# Designing a minibinder against ribosomal RNA large subunit methyltransferase H

A phenylalanine on the face of a helix was the most distinctive residue of this site on ribosomal RNA large subunit methyltransferase H from Rhodobacterales. Another lay a turn away, with charged and polar residues around the pair.

Target sequence: MKIIILAHGKIKNGPEFDLIFDYATRFNKQFSSDFLTSLEISESNESESQFYKKVSGILDNNQSTVLLDRNGEQIDSEGLTQLVTSFSEKGTSQVSFVIGGASGFPKQLTLKAKKIIALSKMVFPHKIARLILVEQLYRAKCIINHHPYHKA

Starting binder, a helical design of 63 residues: NDEEDRRELKDAVYRYHDQGADDASDLTPGQKRELRRLARKVFPDPENARIMWRWFFGEDDDQ

Predicted starting complex, target first:
């Protein structure tokens, strides 16, 4: 199963890029026998409104999609692991995780979405939110593979 | 070794981003060859090398 992170804005060189590079590289290099085959990061250079229009189209096409919103269902690291596992057990080949802007998603998107999660009740800068998601997806892959990176 | 290969790839991506290269069209054929060579050292699966490349520089029309 391929995971795609959809986010608005390109992260330039800096400490957030360095950490995202490290975790995404580990995800895409380590463990060859599990169902999480690849992590793709898709950064939109278009306007925020055009980004949300694209997300609306993805939702209208019934593509497997998870919105990240601080008002969504709160999950922990084991919860995220179970979520990606449940998509794979249903035969899903690709799932998109969408990071909203600082004001969250437009209501018409949240009304269409079948899955909305929160990794925290806190509000984070967009670069930090993207880093947290990449790290937690790597952690989920480690949990699946019983790797000591994750210690309960 | 793997740590050195990852660092070498990251250093090259960093260098081209600092020079203002945002997508594949901003890179010379020589720069693309260097980056592809470095990415293949890091990623055994060519699909994952291509996925990481798309994150760094977008679609490459020459692929």
């Amino acid at each position: 199963m391929k995971i795609i992170i959809l986010a608005h804005g390109k992260i330039k060189n800096g400490p957030e890029f360095d950490l995202i590079f490290d975790y995404a590289t580990r995800f895409n290099k380590q463990f060859s026998s599990d169902f999480l085959t690849s992590l793709e990061i898709s950064e939109s250079n278009e306007s925020e409104s055009q980004f949300y229009k694209k997300v609306s189209g993805i939702l209208d096409n019934n593509q497997s999609t998870v919105l990240l919103d601080r008002n969504g269902e709160q999950i922990d690291s084991e919860g995220l692991t179970q979520l990606v596992t449940s998509f794979s057990e249903k035969g899903t080949s690709q799932v998109s995780f969408v990071i909203g802007g600082a004001s969250g998603f437009p209501k018409q998107l949240t009304l269409k979405a079948k899955k909305i999660i929160a990794l925290s009740k806190m509000v984070f800068p967009h670069k930090i939110a993207r880093l947290i998601l990449v790290e937690q997806l790597y952690r989920a892959k480690c949990i699946i593979n019983h790797h000591p990176y994750h210690k309960a | 070794n793997d740590e050195e290969d990852r660092r070498e790839l990251k250093d090259a991506v960093y260098r081209y981003h600092d020079q203002g290269a945002d997508d594949a069209s901003d890179l010379t054929p020589g720069q693309k060859r260097e980056l592809r060579r470095l990415a293949r050292k890091v990623f055994p699966d060519p699909e994952n090398a291509r996925i990481m490349w798309r994150w760094f520089f977008g679609e490459d029309d020459d692929q």

Every structure and binding outcome here was computed, and none was measured. Each variant was built on and compared with the baseline, meaning the best design so far. Mutations always refer to the binder.

## 1. p.Met52Ser

Met52, in binder helix 3, packed against target Ala24 and Thr25. With p.Met52Ser introduced, predicted affinity fell. Serine made no steady contact, probably because it was too short to cover this shallow patch, so methionine stayed.

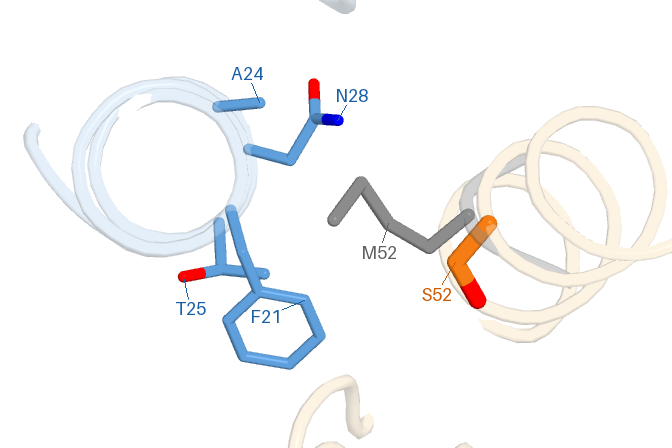
The p.Met52Ser mutation near target Phe21, Ala24, Thr25 and Asn28, with the old side chain gray, the new one orange and target residues blue. Each close-up shows one of several predicted models, with close polar atoms joined by dashes; a bond that most other predictions lack is treated as absent in the text.

## 2. p.Phe56Val

Phe56, also in helix 3, lay against target Phe17 and Phe21, while its backbone hydrogen-bonded to target Lys10. The p.Phe56Val change seemed to hurt predicted binding badly. Valine kept the backbone bond but reached neither ring, suggesting that a nonpolar side chain also needed enough length here.

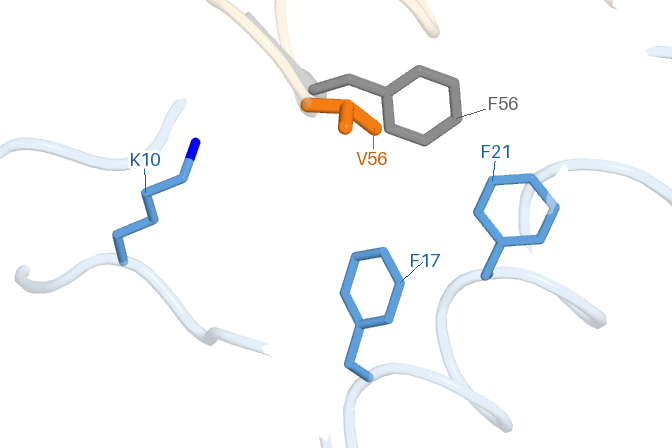
The p.Phe56Val mutation with target Lys10, Phe17 and Phe21.

## 3. p.Arg54Trp

Arg54 in helix 3 formed a salt bridge with target Glu40, though it also sat near the like charge of target Lys2. After p.Arg54Trp, the binder was predicted to hold on much more loosely than the baseline. The complex could not be modelled reliably. Losing the charge pair or adding a bulky ring might have been responsible.

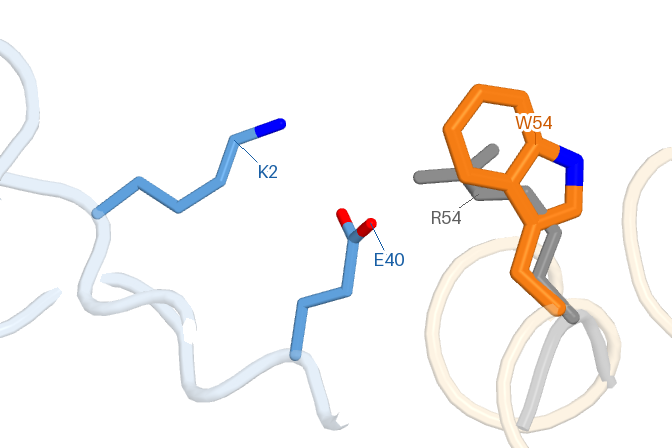
The p.Arg54Trp mutation with target Lys2 and Glu40.

## 4. p.Asp2Glu and p.Lys10Trp

In binder helix 1, Asp2 packed and formed a salt bridge with target Lys29, and Lys10 rested on target Phe21. With both mutations introduced, predicted affinity dropped sharply. No trustworthy binding arrangement emerged. Tryptophan was the more drastic substitution, but neither was tested alone, so the cause stayed open.

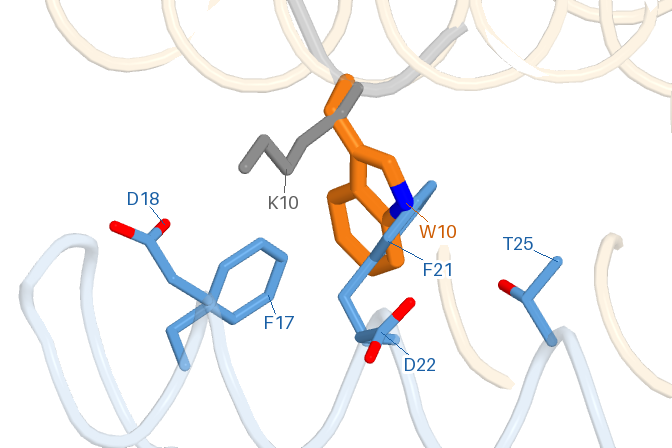
The p.Lys10Trp mutation, overlaid on the earlier design's pose, with target Phe17, Asp18, Phe21, Asp22 and Thr25.

## 5. p.Arg6Val

Arg6 in helix 1 leaned on target Thr25. The p.Arg6Val change seemed to help predicted binding, and this variant became the baseline. Valine kept that contact, while binder Lys10 gained a salt bridge to target Asp22 and binder Asn48 a hydrogen bond to target Ser38. A compact nonpolar group may have suited the threonine better than a long, charged one.

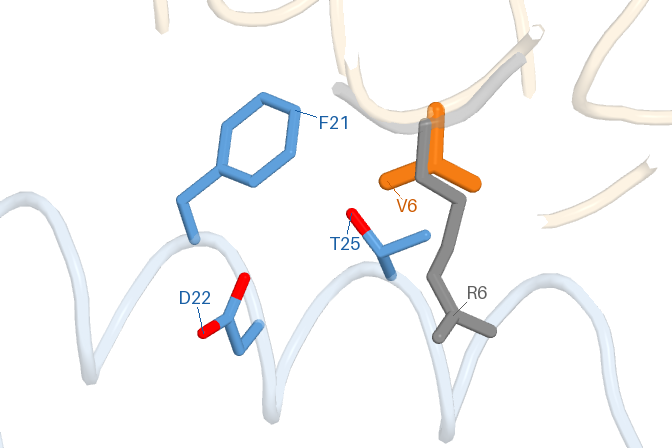
The p.Arg6Val mutation with target Phe21, Asp22 and Thr25.

## 6. p.Lys10Asn

Binder Lys10 now both touched target Phe21 and paired with target Asp22. After p.Lys10Asn, the modelled grip was far looser than the baseline's. Asparagine still met both residues, but a hydrogen bond replaced the salt bridge, and binder Asp2 lost its bridge to target Lys29. A short, neutral side chain was probably a poor substitute beside this acidic surface.

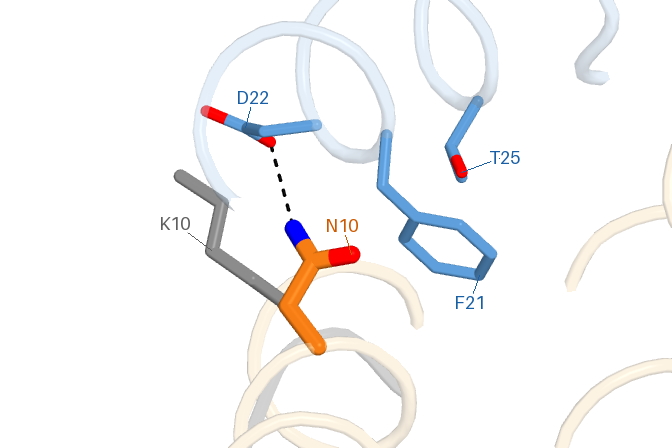
The p.Lys10Asn mutation with target Phe21, Asp22 and Thr25, the old binder overlaid on the new pose.

## 7. p.Phe43Gln

Phe43, in the binder loop before helix 3, nestled against target Thr25, Asn28 and Lys29. With p.Phe43Gln introduced, computed affinity fell steeply. The binder could not be placed with confidence. A flexible amide presumably could not replace the flat ring that had covered these side chains.

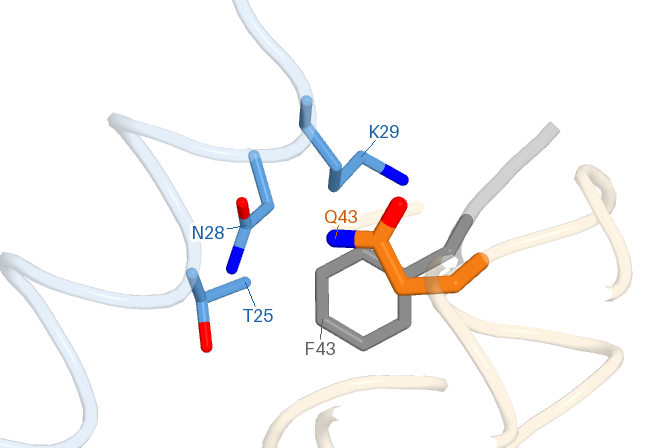
The p.Phe43Gln mutation with target Thr25, Asn28 and Lys29.

## 8. p.Lys10Arg and p.Tyr14Phe

Binder Lys10 contacted target Phe21 and Asp22. Tyr14, also in helix 1, packed against target Asn13, Phe17 and Asp18, with side-chain hydrogen bonds to Asp18 and the Gly14 backbone. Together, the changes seemed to do little to predicted binding, and neither was kept. Arginine stayed on Phe21 and paired with Asp18 instead of Asp22, while phenylalanine kept the packing without the side-chain bonds. Preserving a long cation and a ring may have been enough.

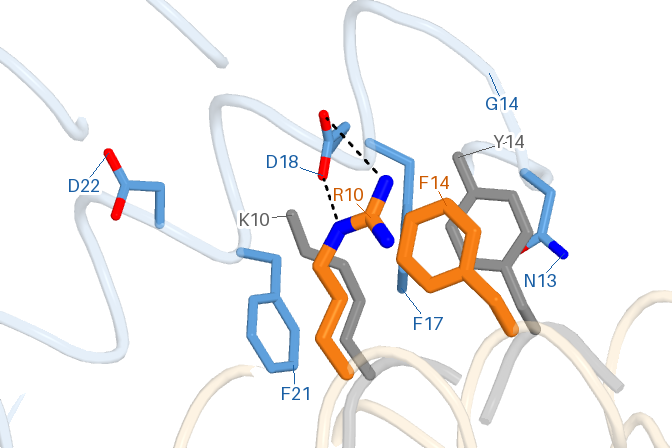
The p.Lys10Arg and p.Tyr14Phe mutations with target Asn13, Gly14, Phe17, Asp18, Phe21 and Asp22.

## 9. p.Tyr14Asp and p.Arg54Pro

Binder Tyr14 bordered target Phe17 and Asp18, and binder Arg54 paired with target Glu40. After both mutations, the binder was expected to hold on far more weakly than the baseline. No dependable pose was found. Aspartate could have repelled Asp18, while proline removed a positive charge and could have disrupted helix 3. Their effects could not be separated.

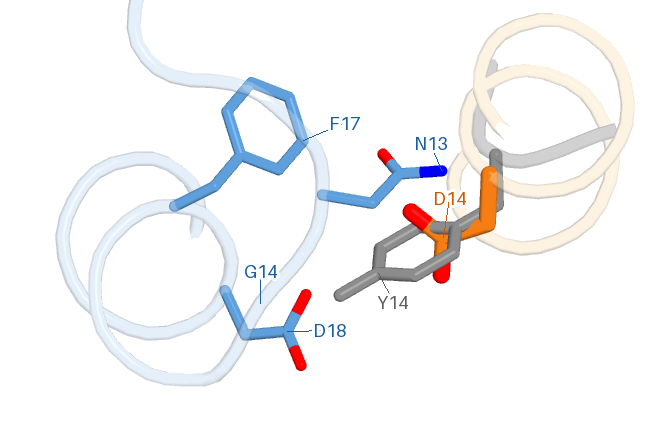
The p.Tyr14Asp mutation with target Asn13, Gly14, Phe17 and Asp18.

## 10. p.Phe56Leu

Binder Phe56 still sat against target Phe17 and Phe21, its backbone bonded to target Lys10. With p.Phe56Leu introduced, predicted affinity rose, giving a new baseline. Leucine touched both rings, although the backbone bond was absent, and binder Pro44 gained contact with target Lys29. Leucine apparently had the reach that valine lacked and may have fitted more comfortably than phenylalanine.

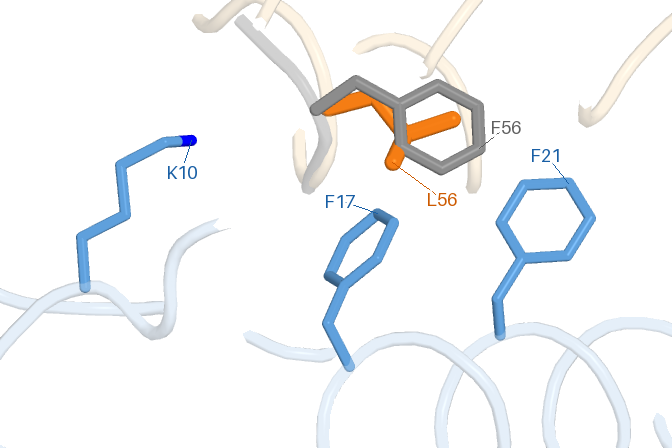
The p.Phe56Leu mutation with target Lys10, Phe17 and Phe21.

## 11. p.Leu56Glu

Binder Leu56 packed against target Phe17 and Phe21. The p.Leu56Glu change seemed to do great harm to predicted binding. Glutamate touched Phe17 and restored the backbone bond to target Lys10, but lost Phe21. Placing a carboxylate against this greasy patch probably carried a heavy cost in shed water.

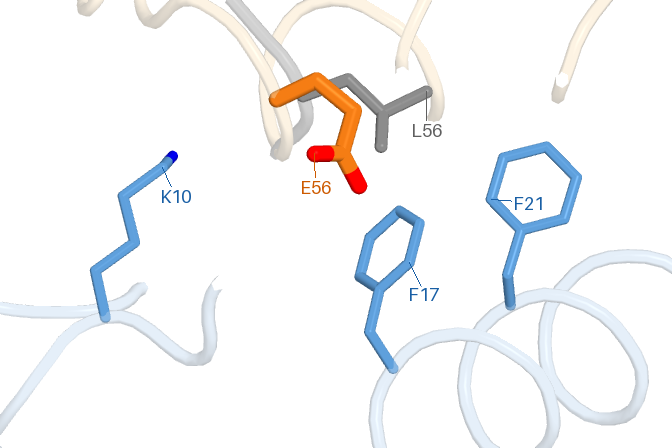
The p.Leu56Glu mutation with target Lys10, Phe17 and Phe21.

## 12. p.Phe43Trp

Binder Phe43 covered target Thr25, Asn28 and Lys29. After p.Phe43Trp, the predicted hold was much looser than the baseline's. Tryptophan kept those contacts and even hydrogen-bonded to the Thr25 backbone, but binder Val6 and Val42 stopped packing against Lys29. The larger ring may have crowded its neighbors. Considering glutamine too, this spot appeared to select for size as well as nonpolar character.

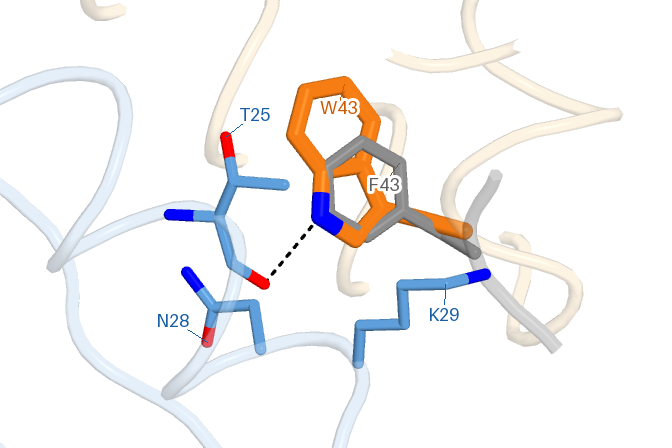
The p.Phe43Trp mutation with target Thr25, Asn28 and Lys29.

## 13. p.Tyr14Phe

Binder Tyr14 packed against target Asn13, Phe17 and Asp18, with its hydroxyl bonded to Gly14 and Asp18. With p.Tyr14Phe introduced alone, predicted affinity held steady, and the baseline stood. The packing and a backbone bond to Asn13 survived. The hydroxyl's bonds evidently added little, perhaps because water could replace them.

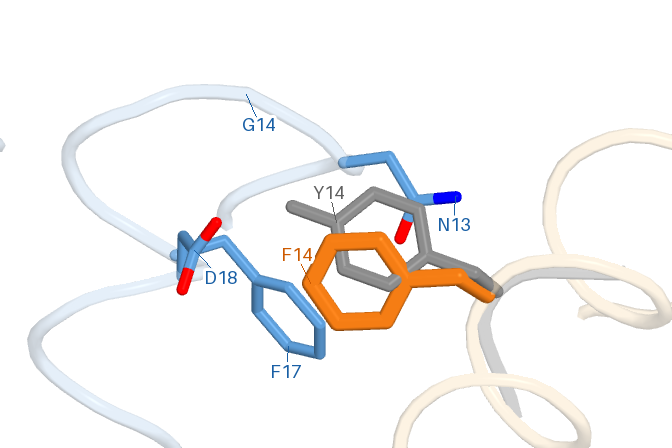
The p.Tyr14Phe mutation with target Asn13, Gly14, Phe17 and Asp18.

## 14. p.Met52Leu

Binder Met52 lay across target Ala24 and Thr25. The p.Met52Leu change seemed to weaken predicted binding severely. Leucine lost both contacts and only grazed target Phe21. Since serine had also lost them, methionine's long, unbranched shape was probably what suited this patch, though the contacts did not explain why leucine cost so much.

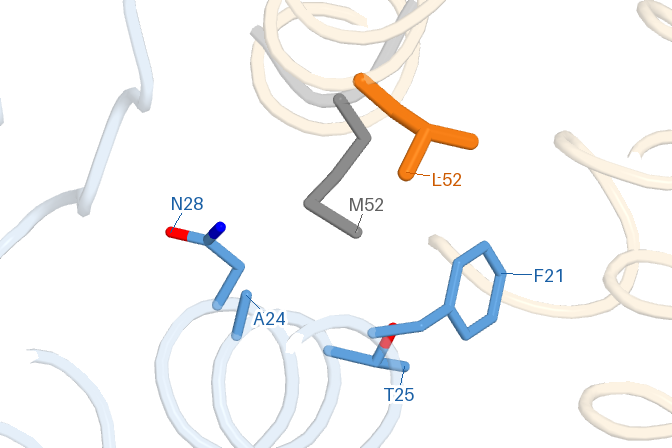
The p.Met52Leu mutation with target Phe21, Ala24, Thr25 and Asn28.

## 15. p.Tyr14Lys and p.His17Tyr

Binder Tyr14 contacted target Asn13, Gly14, Phe17 and Asp18, and His17, further along helix 1, touched target Phe17. After both mutations, the binder was predicted to hold on more tightly than the baseline, and both were carried forward. Lys14 packed against Phe17 and formed a salt bridge with Asp18, while Tyr17 touched Phe17 and target Lys12. Binder Ala21 and Asp22 also engaged Lys12, through a backbone hydrogen bond and a salt bridge respectively. Charge pairing and broader packing could both have helped, but neither mutation could be credited alone.

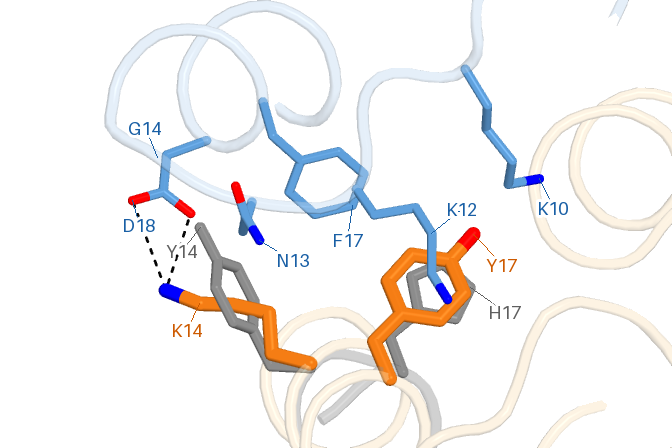
The p.Tyr14Lys and p.His17Tyr mutations with target Lys10, Lys12, Asn13, Gly14, Phe17 and Asp18.

## 16. p.Ile51Thr

Ile51 in binder helix 3 rested against target Glu40. With p.Ile51Thr introduced, computed affinity was essentially unchanged, so isoleucine stayed. Threonine kept the contact, suggesting that a smaller, more polar branched residue sufficed beside this charged side chain.

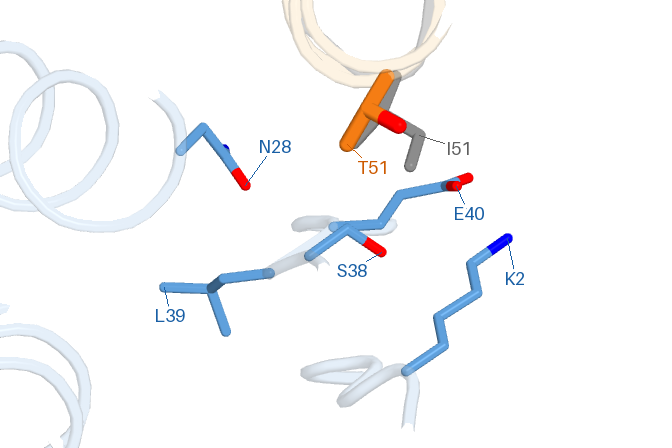
The p.Ile51Thr mutation with target Lys2, Asn28, Ser38, Leu39 and Glu40.

## 17. p.Pro29Glu and p.Ile51Thr

Pro29 in binder helix 2 had no lasting target contact, while binder Ile51 touched target Glu40. The paired changes seemed to make little difference to predicted binding and were not kept. Glu29 also stayed clear of the target, and Thr51 again met Glu40. Position 29 probably lay too far from the interface to matter much.

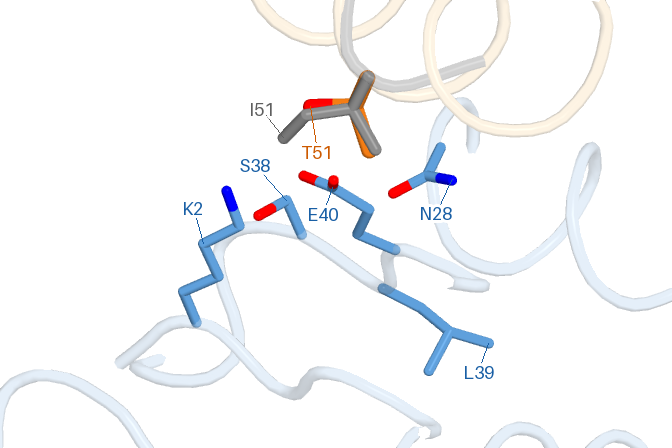
The p.Ile51Thr mutation with target Lys2, Asn28, Ser38, Leu39 and Glu40.

## The best design and what the target wanted

Variant 15 was the best overall, carrying p.Arg6Val, p.Tyr14Lys, p.His17Tyr and p.Phe56Leu. It was predicted to bind far better than the starting design, with a confidently modelled interface.

Final sequence: NDEEDVRELKDAVKRYYDQGADDASDLTPGQKRELRRLARKVFPDPENARIMWRWLFGEDDDQ

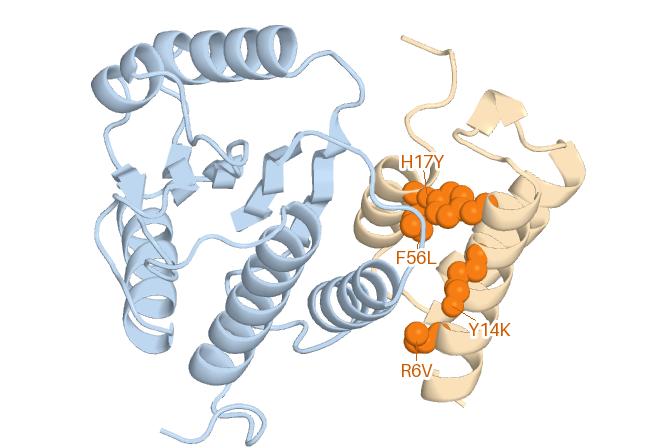
The final complex, with the target pale blue, the binder pale orange and side chains differing from the start as orange spheres.

The predictions favored nonpolar cover over target Phe17 and Phe21. At binder position 56, leucine did best, phenylalanine came next, and short valine or charged glutamate did poorly. Binder Leu9 and Trp55 also packed on this patch, although neither was mutated. Further along the target helix, the models favored compact Val6 against Thr25, unbranched Met52 across Ala24 and Thr25, and Phe43 against Thr25, Asn28 and Lys29.

Around that core, the favored design placed long positive side chains at binder positions 10, 14 and 54, facing target Asp22, Asp18 and Glu40 respectively, with Tyr17 beside target Lys12. The support for Lys14 and Tyr17 applied only to the pair. Binder positions 29 and 51 tolerated the substitutions tried.

The predictions argued against serine or leucine at binder position 52, glutamine or tryptophan at 43, asparagine at 10 and tryptophan at 54. Overall, they favored closely fitting nonpolar side chains at the center and complementary charges at the rim.